# Mutations in a minibinder modelled against cysteine dioxygenase

The target was a cysteine dioxygenase from Gammaproteobacteria, possibly a single domain of the protein, and the binder was a 79-residue minibinder.

Target sequence: MSGVSKLLYRFTAGRPCRLIHRHKNERYLERYWLGRVFGVTAYLHRFVARDADDWVHDHPWGWSVAIVLTGRYQEERLKWFDPAVGWTSVFRVLRAGRINIIRGQDFHRITDCQPETWTLFIHGPRRKGWGFLEKSEAVVCYYQPYDTAVSHQWHTRVPTGRNADRAPLPRAA

Starting binder sequence: GKYPLTHGGRELEMTTKILEQLIKALEENPDKESFEAHVSDYDEEEEAYIVYTLIIKKSQMKALYKQAKKLLKQSKKDQ

The two are predicted to dock like this:
């Protein structure tokens, strides 16, 4: 675990923390509120699990940027997609110092992630709904809208990192 | 050979991989509603690993099964 990860963990102990779990209530992502100015919002994201999402998703903001501060993850991004014919995926590994630009219409997922990866995530104003491209044996893909009832003021309703049930720092191997 | 394959040789190789995957998938689970084949390449311009996925529905695959096996046999002969 890096010194940057320890510093960020200490810093975020005082920041509003929303826990984002996978199905079966498994730990996945911790989102820490940094602020919002003129519709531009910033978070810190801590990835605490290696396993990735099963389905690609789009985003409600017209633009967003993920800056990798420490660690790494692999992203699958759809370059082209047609549920009747197929798709083209681009797989990239993003390491510390890399910048990932994500437009609202882009579909992506994290296919692998080093635990204790931290990113700075910045996004613009909400422009649309968002959802997942779910895959089934009967229908190759369909767009499943996600419930977006989460308040724009979510940071006022959540505990700080120290008071949240966030993942502990991993022990040295 | 003394000479590298032509650009057509790479296309034949990719076609063979696709046909093998689709035929195997149908034979292993003939009741699936769709079948996938994947072919991948490193794209220097994108500096990324690119995966192309082809999807075919069960009805289409069953309608083309005999021709697909014929094409696979021909493709292997040409290698």
């Amino acid at each position: 675990m890096s010194g940057v990860s320890k510093l960020l963990y200490r810093f975020t102990a005082g920041r509003p923390c929303r826990l984002i779990h996978r199905h079966k209530n498994e730990r996945y992502l911790e989102r820490y509120w940094l602020g919002r100015v003129f519709g531009v919002t910033a978070y810190l994201h801590r990835f605490v699990a290696r396993d990735a999402d099963d389905w690609v998703h789009d985003h409600p903001w017209g633009w967003s940027v993920a800056i990798v501060l420490t660690g790494r993850y692999q992203e699958e991004r759809l370059k082209w997609f047609d549920p009747a014919v197929g798709w083209t995926s681009v797989f990239r590994v993003l390491r510390a110092g890399r910048i990932n630009i994500i437009r609202g219409q882009d579909f992506h997922r994290i296919t692998d992630c080093q635990p204790e990866t931290w990113t700075l995530f910045i996004h613009g104003p909400r422009r649309k709904g968002w959802g997942f491209l779910e895959k089934s044996e009967a229908v190759v893909c369909y767009y499943q809208p996600y419930d977006t009832a989460v308040s724009h003021q979510w940071h006022t309703r959540v505990p700080t990192g120290r008071n949240a049930d966030r993942a502990p720092l991993p022990r040295a191997a | 050979g003394k000479y590298p394959l032509t650009h057509g040789g790479r296309e034949l190789e990719m076609t063979t991989k696709i046909l093998e995957q689709l035929i195997k998938a149908l034979e292993e689970n003939p009741d699936k509603e769709s079948f996938e084949a994947h072919v991948s390449d490193y794209d220097e311009e994108e500096e990324a690993y690119i995966v192309y996925t082809l999807i075919i529905k069960k009805s289409q695959m069953k309608a083309l099964y005999k021709q697909a096996k014929k094409l696979l046999k021909q493709s292997k002969k040409d290698q």

The site comprised the target's Trp80 to Arg92, together with Arg98. These residues lay in β-strands, apart from a short loop at Pro83 and Ala84. All structures and binding outcomes here were computed, with no affinity measurements behind them.

Each mutant was made from, and compared with, the best design up to that point, called the working design. The starting binder could not be placed reliably on the target, so its residues had no assignable contacts.

## The binder's fourth strand and nearby positions

E36Q + A48G changed the binder's Glu36, in its third strand, and Ala48, in its fourth. Predicted binding was essentially unchanged, and the pair was not kept. Gln36 grazed the target's Trp87 and Ser136, and Gly48 its Phe91 and Arg92, probably too lightly to anchor the binder.

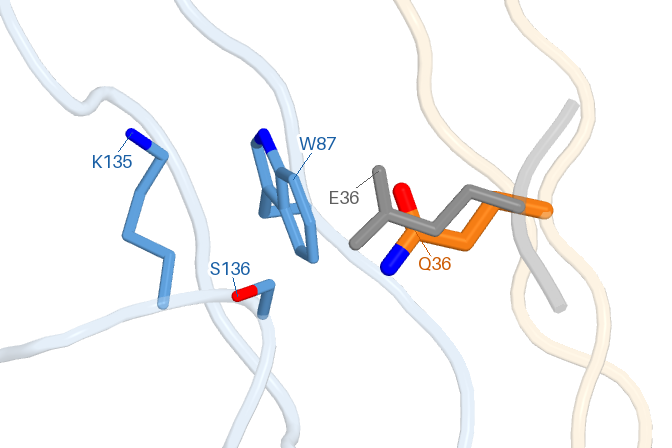
E36Q beside Trp87, Lys135 and Ser136, with the old side chain in gray, the new one in orange and target residues in blue. Only one of the repeated predictions is pictured each time, with dashes for its possible hydrogen bonds; some don't hold up in repeat predictions, and the text doesn't count them.

V51A shortened Val51, a fourth-strand residue of the binder with no known partner. The mutation was predicted to impair binding. The binder's position stayed uncertain, so no contact could account for the loss.

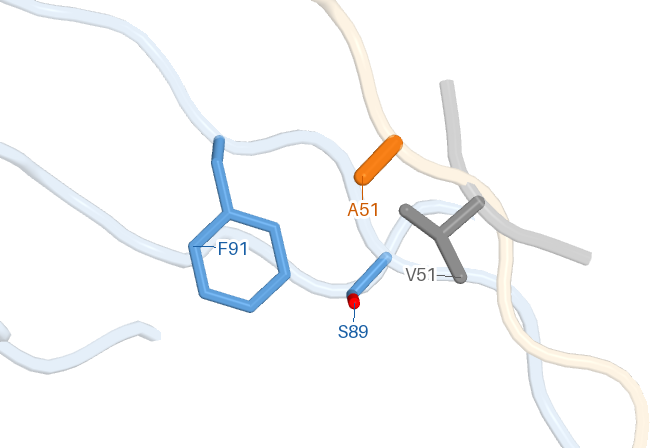
V51A with the target's Ser89 and Phe91.

A48E + K57T added an acid and removed a base toward opposite ends of the same strand. Together they were predicted to impair binding. No dependable pose emerged, and the effects of the two mutations could not be separated.

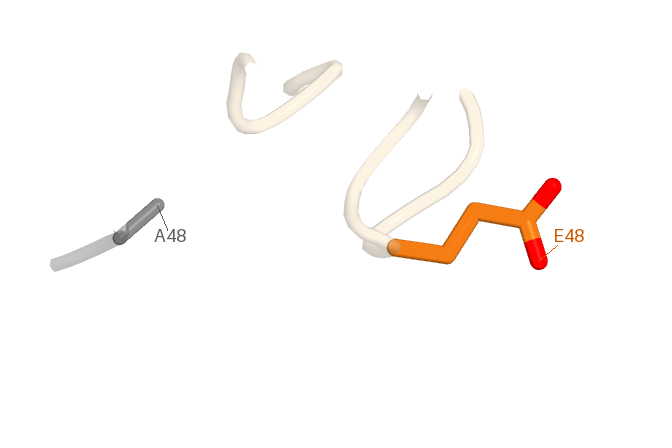
A48E, with the old binder laid onto the new pose and no target residue close enough to draw.

Y49F + V51L removed the hydroxyl from the binder's Tyr49 and lengthened Val51. Modelled binding was impaired. Both new side chains were hydrophobic, but the binder remained unplaced and the cause was unclear.

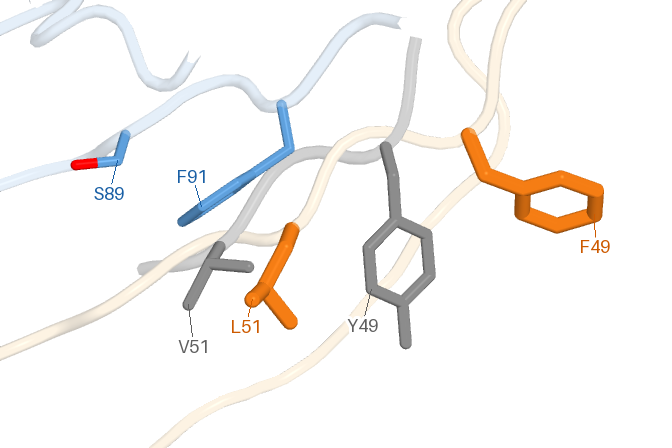
Y49F + V51L with the target's Ser89 and Phe91.

V51T preserved the branched shape of Val51 while exchanging a methyl group for a hydroxyl. The prediction was for impaired binding, again without a settled pose. Shape alone was apparently insufficient at this position.

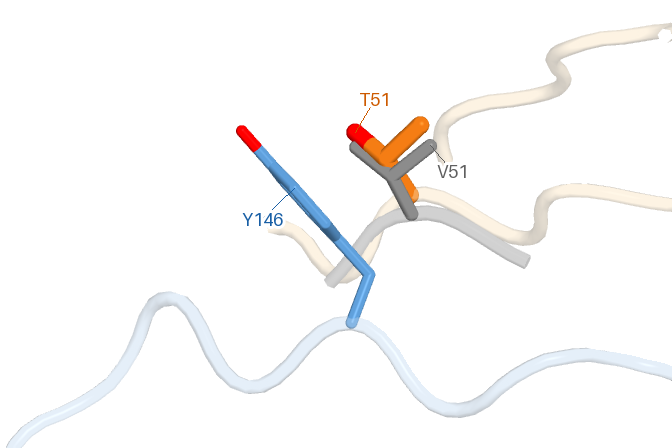
V51T and the target's Tyr146, with the old binder laid onto the new pose.

I55F put an aromatic ring in place of the binder's Ile55, farther along the fourth strand. It made little difference to predicted binding and was set aside. The added bulk yielded no reliable contacts.

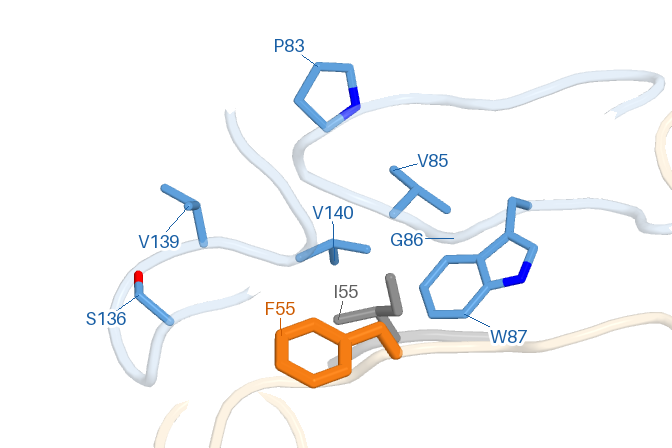
I55F among target residues including Val85, Trp87, Val139 and Val140.

K32E reversed the charge of Lys32, in a binder loop. Binding was predicted to stay about the same. Glu32 only brushed the target's Glu137, perhaps too slight an encounter for the like charges to matter.

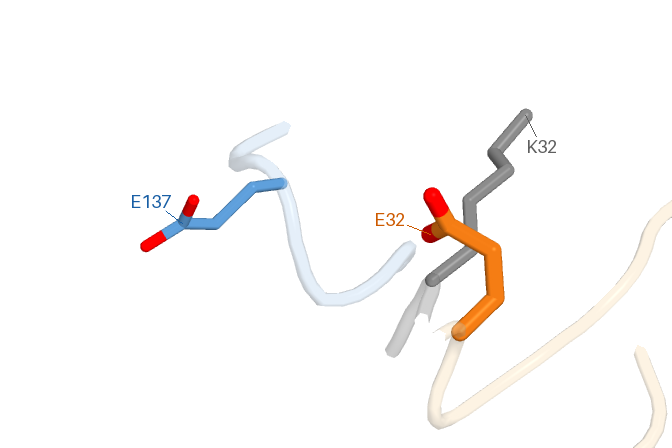
K32E near the target's Glu137.

I50F + I55V enlarged one fourth-strand isoleucine and trimmed another, neither with established contacts. The mutant was level with the working design in predicted binding and was not retained. Phe50 rested against the target's Val90 and Arg92, while Val55 lay against Trp87 and hydrogen-bonded to it through the two backbones. These contacts suggested strand pairing, although they brought no advantage.

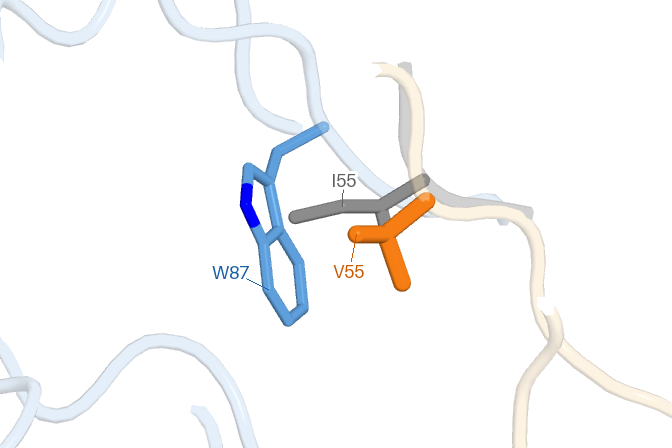
I55V and the target's Trp87, with the old binder laid onto the new pose.

V51Y replaced the binder's Val51 with a large aromatic residue. This was predicted to impair binding, and the pose was still unresolved. Smaller, larger and more polar replacements had now all fared worse, leucine as part of a pair, suggesting that the position suited valine's combination of compactness, branching and nonpolar character.

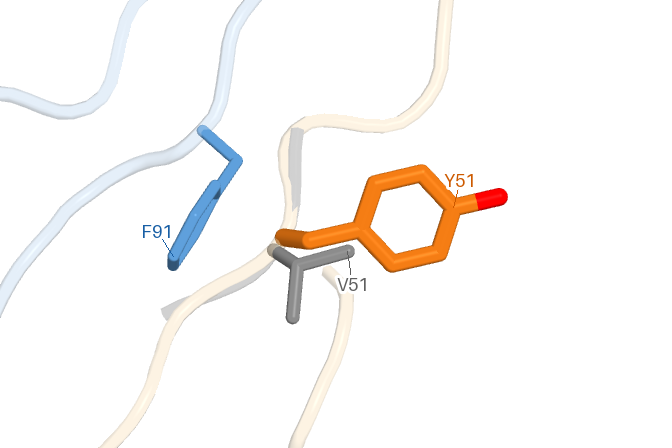
V51Y with the target's Phe91.

Y49R exchanged the binder's Tyr49, which had no assigned partner, for a flexible, positively charged residue. It was predicted to improve binding, and the mutant became the working design. Arg49 lay against the target's Phe91 and formed a main-chain hydrogen bond with it, as in a β-sheet shared between two proteins. That bond did not require arginine, so the side chain may have helped indirectly, by favoring this alignment of the strands.

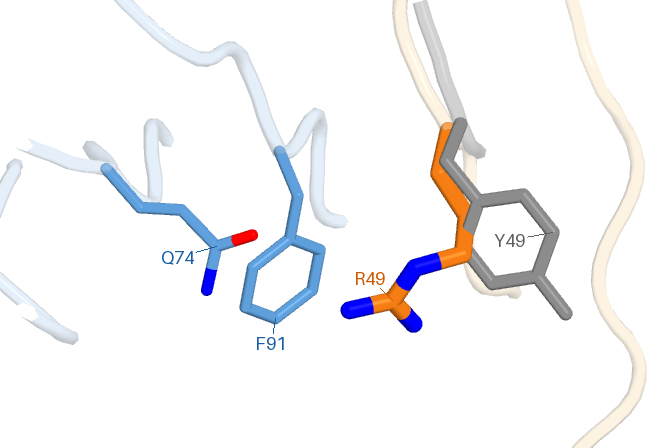
Y49R with the target's Gln74 and Phe91.

## The flank toward the target's Val85 and Lys135

E36Y + A48S was made in the Y49R background. There the binder's Glu36 formed a salt bridge with the target's Lys135 and leaned on Val139, while Ala48 made glancing contact with Val90, Phe91 and Arg92. The pair was predicted to impair binding. Tyr36 gave up the salt bridge and settled against Trp87 and Val140, whereas Ser48 kept alanine's light contacts. The binder's Leu54 gained packing on Val85, and its Ile55 shifted from Val139 to Val140. This rearrangement may have been unfavorable, but neither mutation could be singled out.

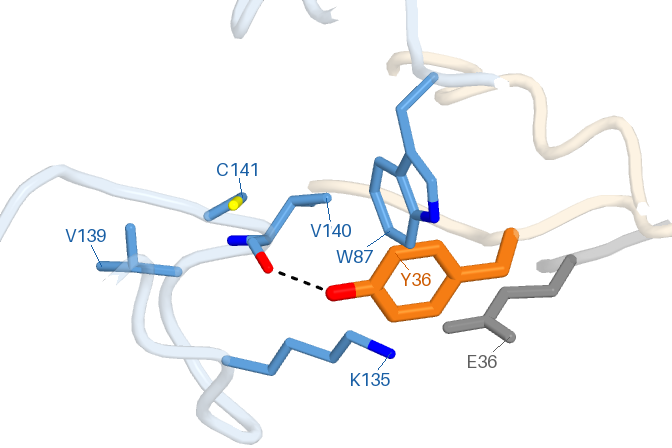
E36Y with the target's Trp87, Lys135, Val139 and Val140.

E36T placed a short, neutral side chain where Glu36 had reached the target's Lys135 and Val139. Predicted binding hardly moved, and the working design stood. Thr36 had no persistent contact with the target, which implied that the salt bridge was dispensable.

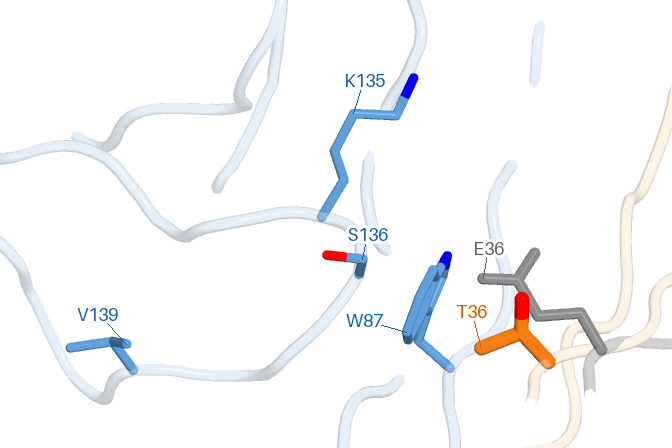
E36T with the target's Trp87, Lys135, Ser136 and Val139.

L54M altered the binder's Leu54, which only skimmed the target's Val85. Impaired binding was predicted. Met54 touched Val85 just as lightly, and the neighboring Ile55 lost its packing on Val139. The more flexible methionine may have supported this part of the strand less well, though its own contacts offered no explanation.

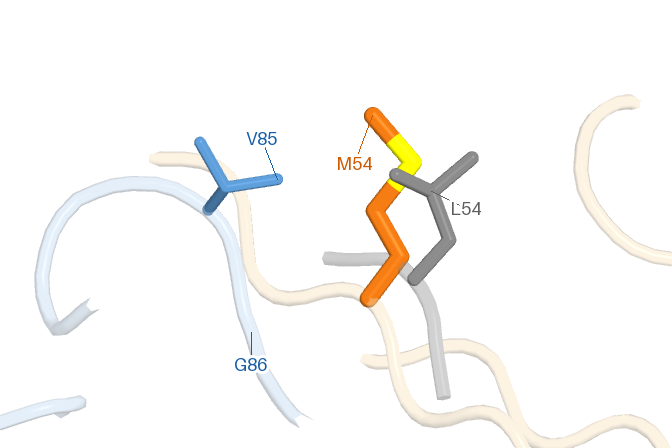
L54M beside the target's Val85 and Gly86.

T15S + E36T combined a mutation at Thr15, a binder loop residue with no lasting target contact, with removal of the Glu36 contacts to Lys135 and Val139. The pair was predicted to improve binding greatly and was carried forward alongside Y49R. Neither new residue engaged the target steadily. Instead, Arg10 and Leu12 in the binder's second strand came to rest on the target's Trp80, while the packing of Arg49 on Phe91 and of Ile55 on Trp87 was lost. Because E36T alone had been neutral, the gain apparently needed T15S, perhaps through a loop adjustment that repositioned the second strand. Whether T15S would have sufficed without E36T was not tested.

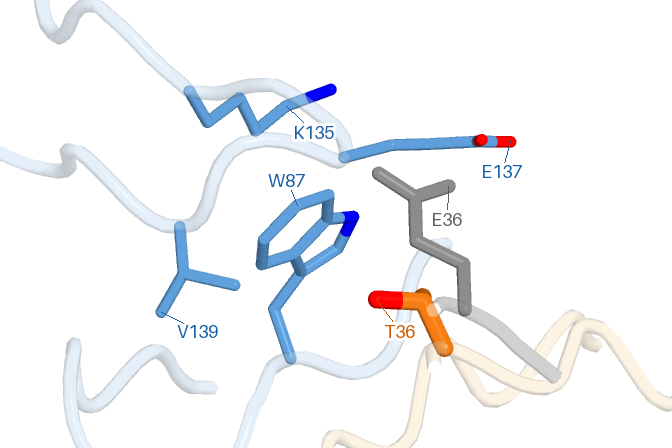
E36T with the target's Trp87, Lys135, Glu137 and Val139.

## Around the target's Trp80 and Arg92

R10E reversed the charge of the binder's Arg10, which lay against the target's Trp80. No appreciable change in binding was predicted, and arginine was retained. Glu10 still packed on Trp80 despite approaching the similarly charged Asp82, suggesting that this contact relied more on the side chain's methylene groups than on its charge.

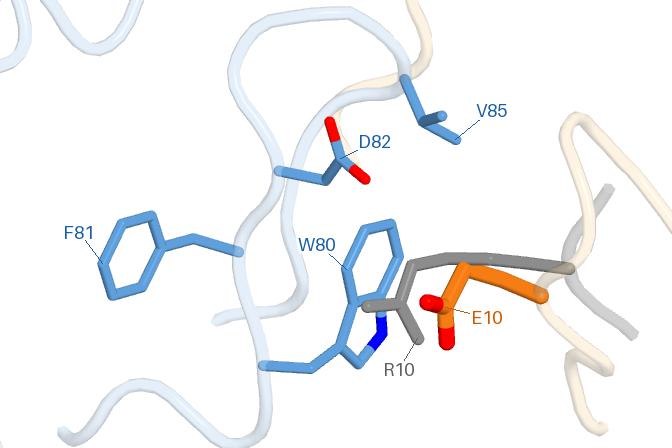
R10E with the target's Trp80, Phe81, Asp82 and Val85.

H7W + E46A changed the binder's His7, a first-strand residue just touching the target's Val85, and Glu46, a loop residue that held Arg92 through a salt bridge and a backbone hydrogen bond. Predicted binding was comparable, so the pair was not adopted. Trp7 hydrogen-bonded to the Val85 backbone, while Ala46 kept only slight contact with Arg92. A gain may have offset a loss, or both may have mattered little.

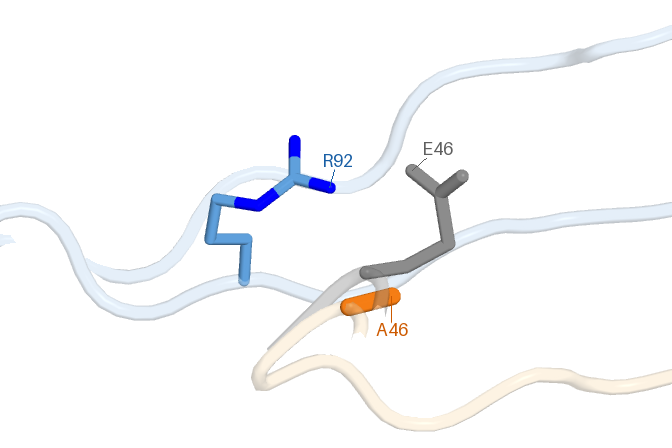
E46A with the target's Arg92.

R10N + T36Q put amide side chains at the binder's Arg10, which rested on Trp80, and Thr36, which had no steady partner. This mutant was predicted to impair binding severely. Asn10 nevertheless packed against and hydrogen-bonded to the target's Trp80, Gln36 bonded to the Ser136 backbone, and the binder's His7 gained packing on Val85. These added contacts did not explain the decline, which could not be assigned to either mutation.

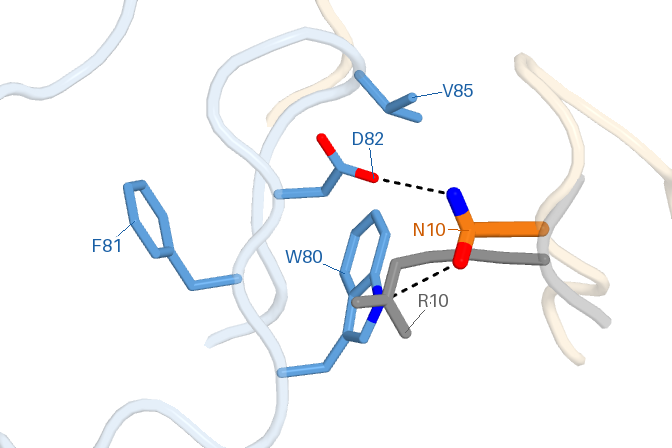
R10N with the target's Trp80, Phe81, Asp82 and Val85.

## The interface as a whole

The best design carried T15S + E36T + Y49R. It was predicted to bind far better than the starting binder, with a confidently modelled interface.

Final binder sequence: GKYPLTHGGRELEMSTKILEQLIKALEENPDKESFTAHVSDYDEEEEARIVYTLIIKKSQMKALYKQAKKLLKQSKKDQ

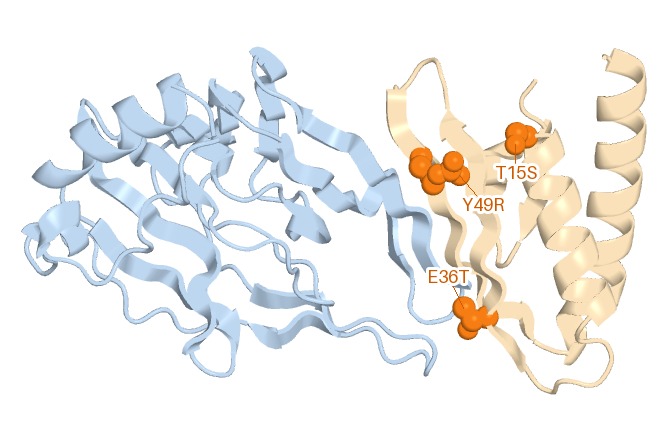
The final complex, with the target in pale blue, the binder in pale orange and side chains that differ from the start as orange spheres.

The predictions favored a binder that paired a strand with the target's own. Main-chain hydrogen bonds joined the binder's Arg49 to Phe91, Val51 to Ser89, Thr53 to Trp87 and Ile55 to Val85. Mostly nonpolar or aromatic side chains lined this seam: Ala48 met the target's Arg92, Ile50 met Val90, Val51 met Phe91, Tyr52 met Thr88, Thr53 met Trp87, and Ile55 met Val85 and Gly86.

At one end, the binder's acidic Glu46 and Glu47 complemented Arg92 and Arg98, although Glu46 was not shown to be essential. At the other, Leu12 and a long side chain of either charge at binder position 10 covered Trp80.

The predictions also favored arginine over tyrosine at binder position 49, compact nonpolar valine at 51, leucine over methionine at 54, and serine at 15 together with threonine at 36. They argued against replacing Val51 and against the combinations A48E + K57T, E36Y + A48S and especially R10N + T36Q. Extra hydrogen bonds or a salt bridge on the flank near the target's Lys135 did not by themselves signal better predicted binding.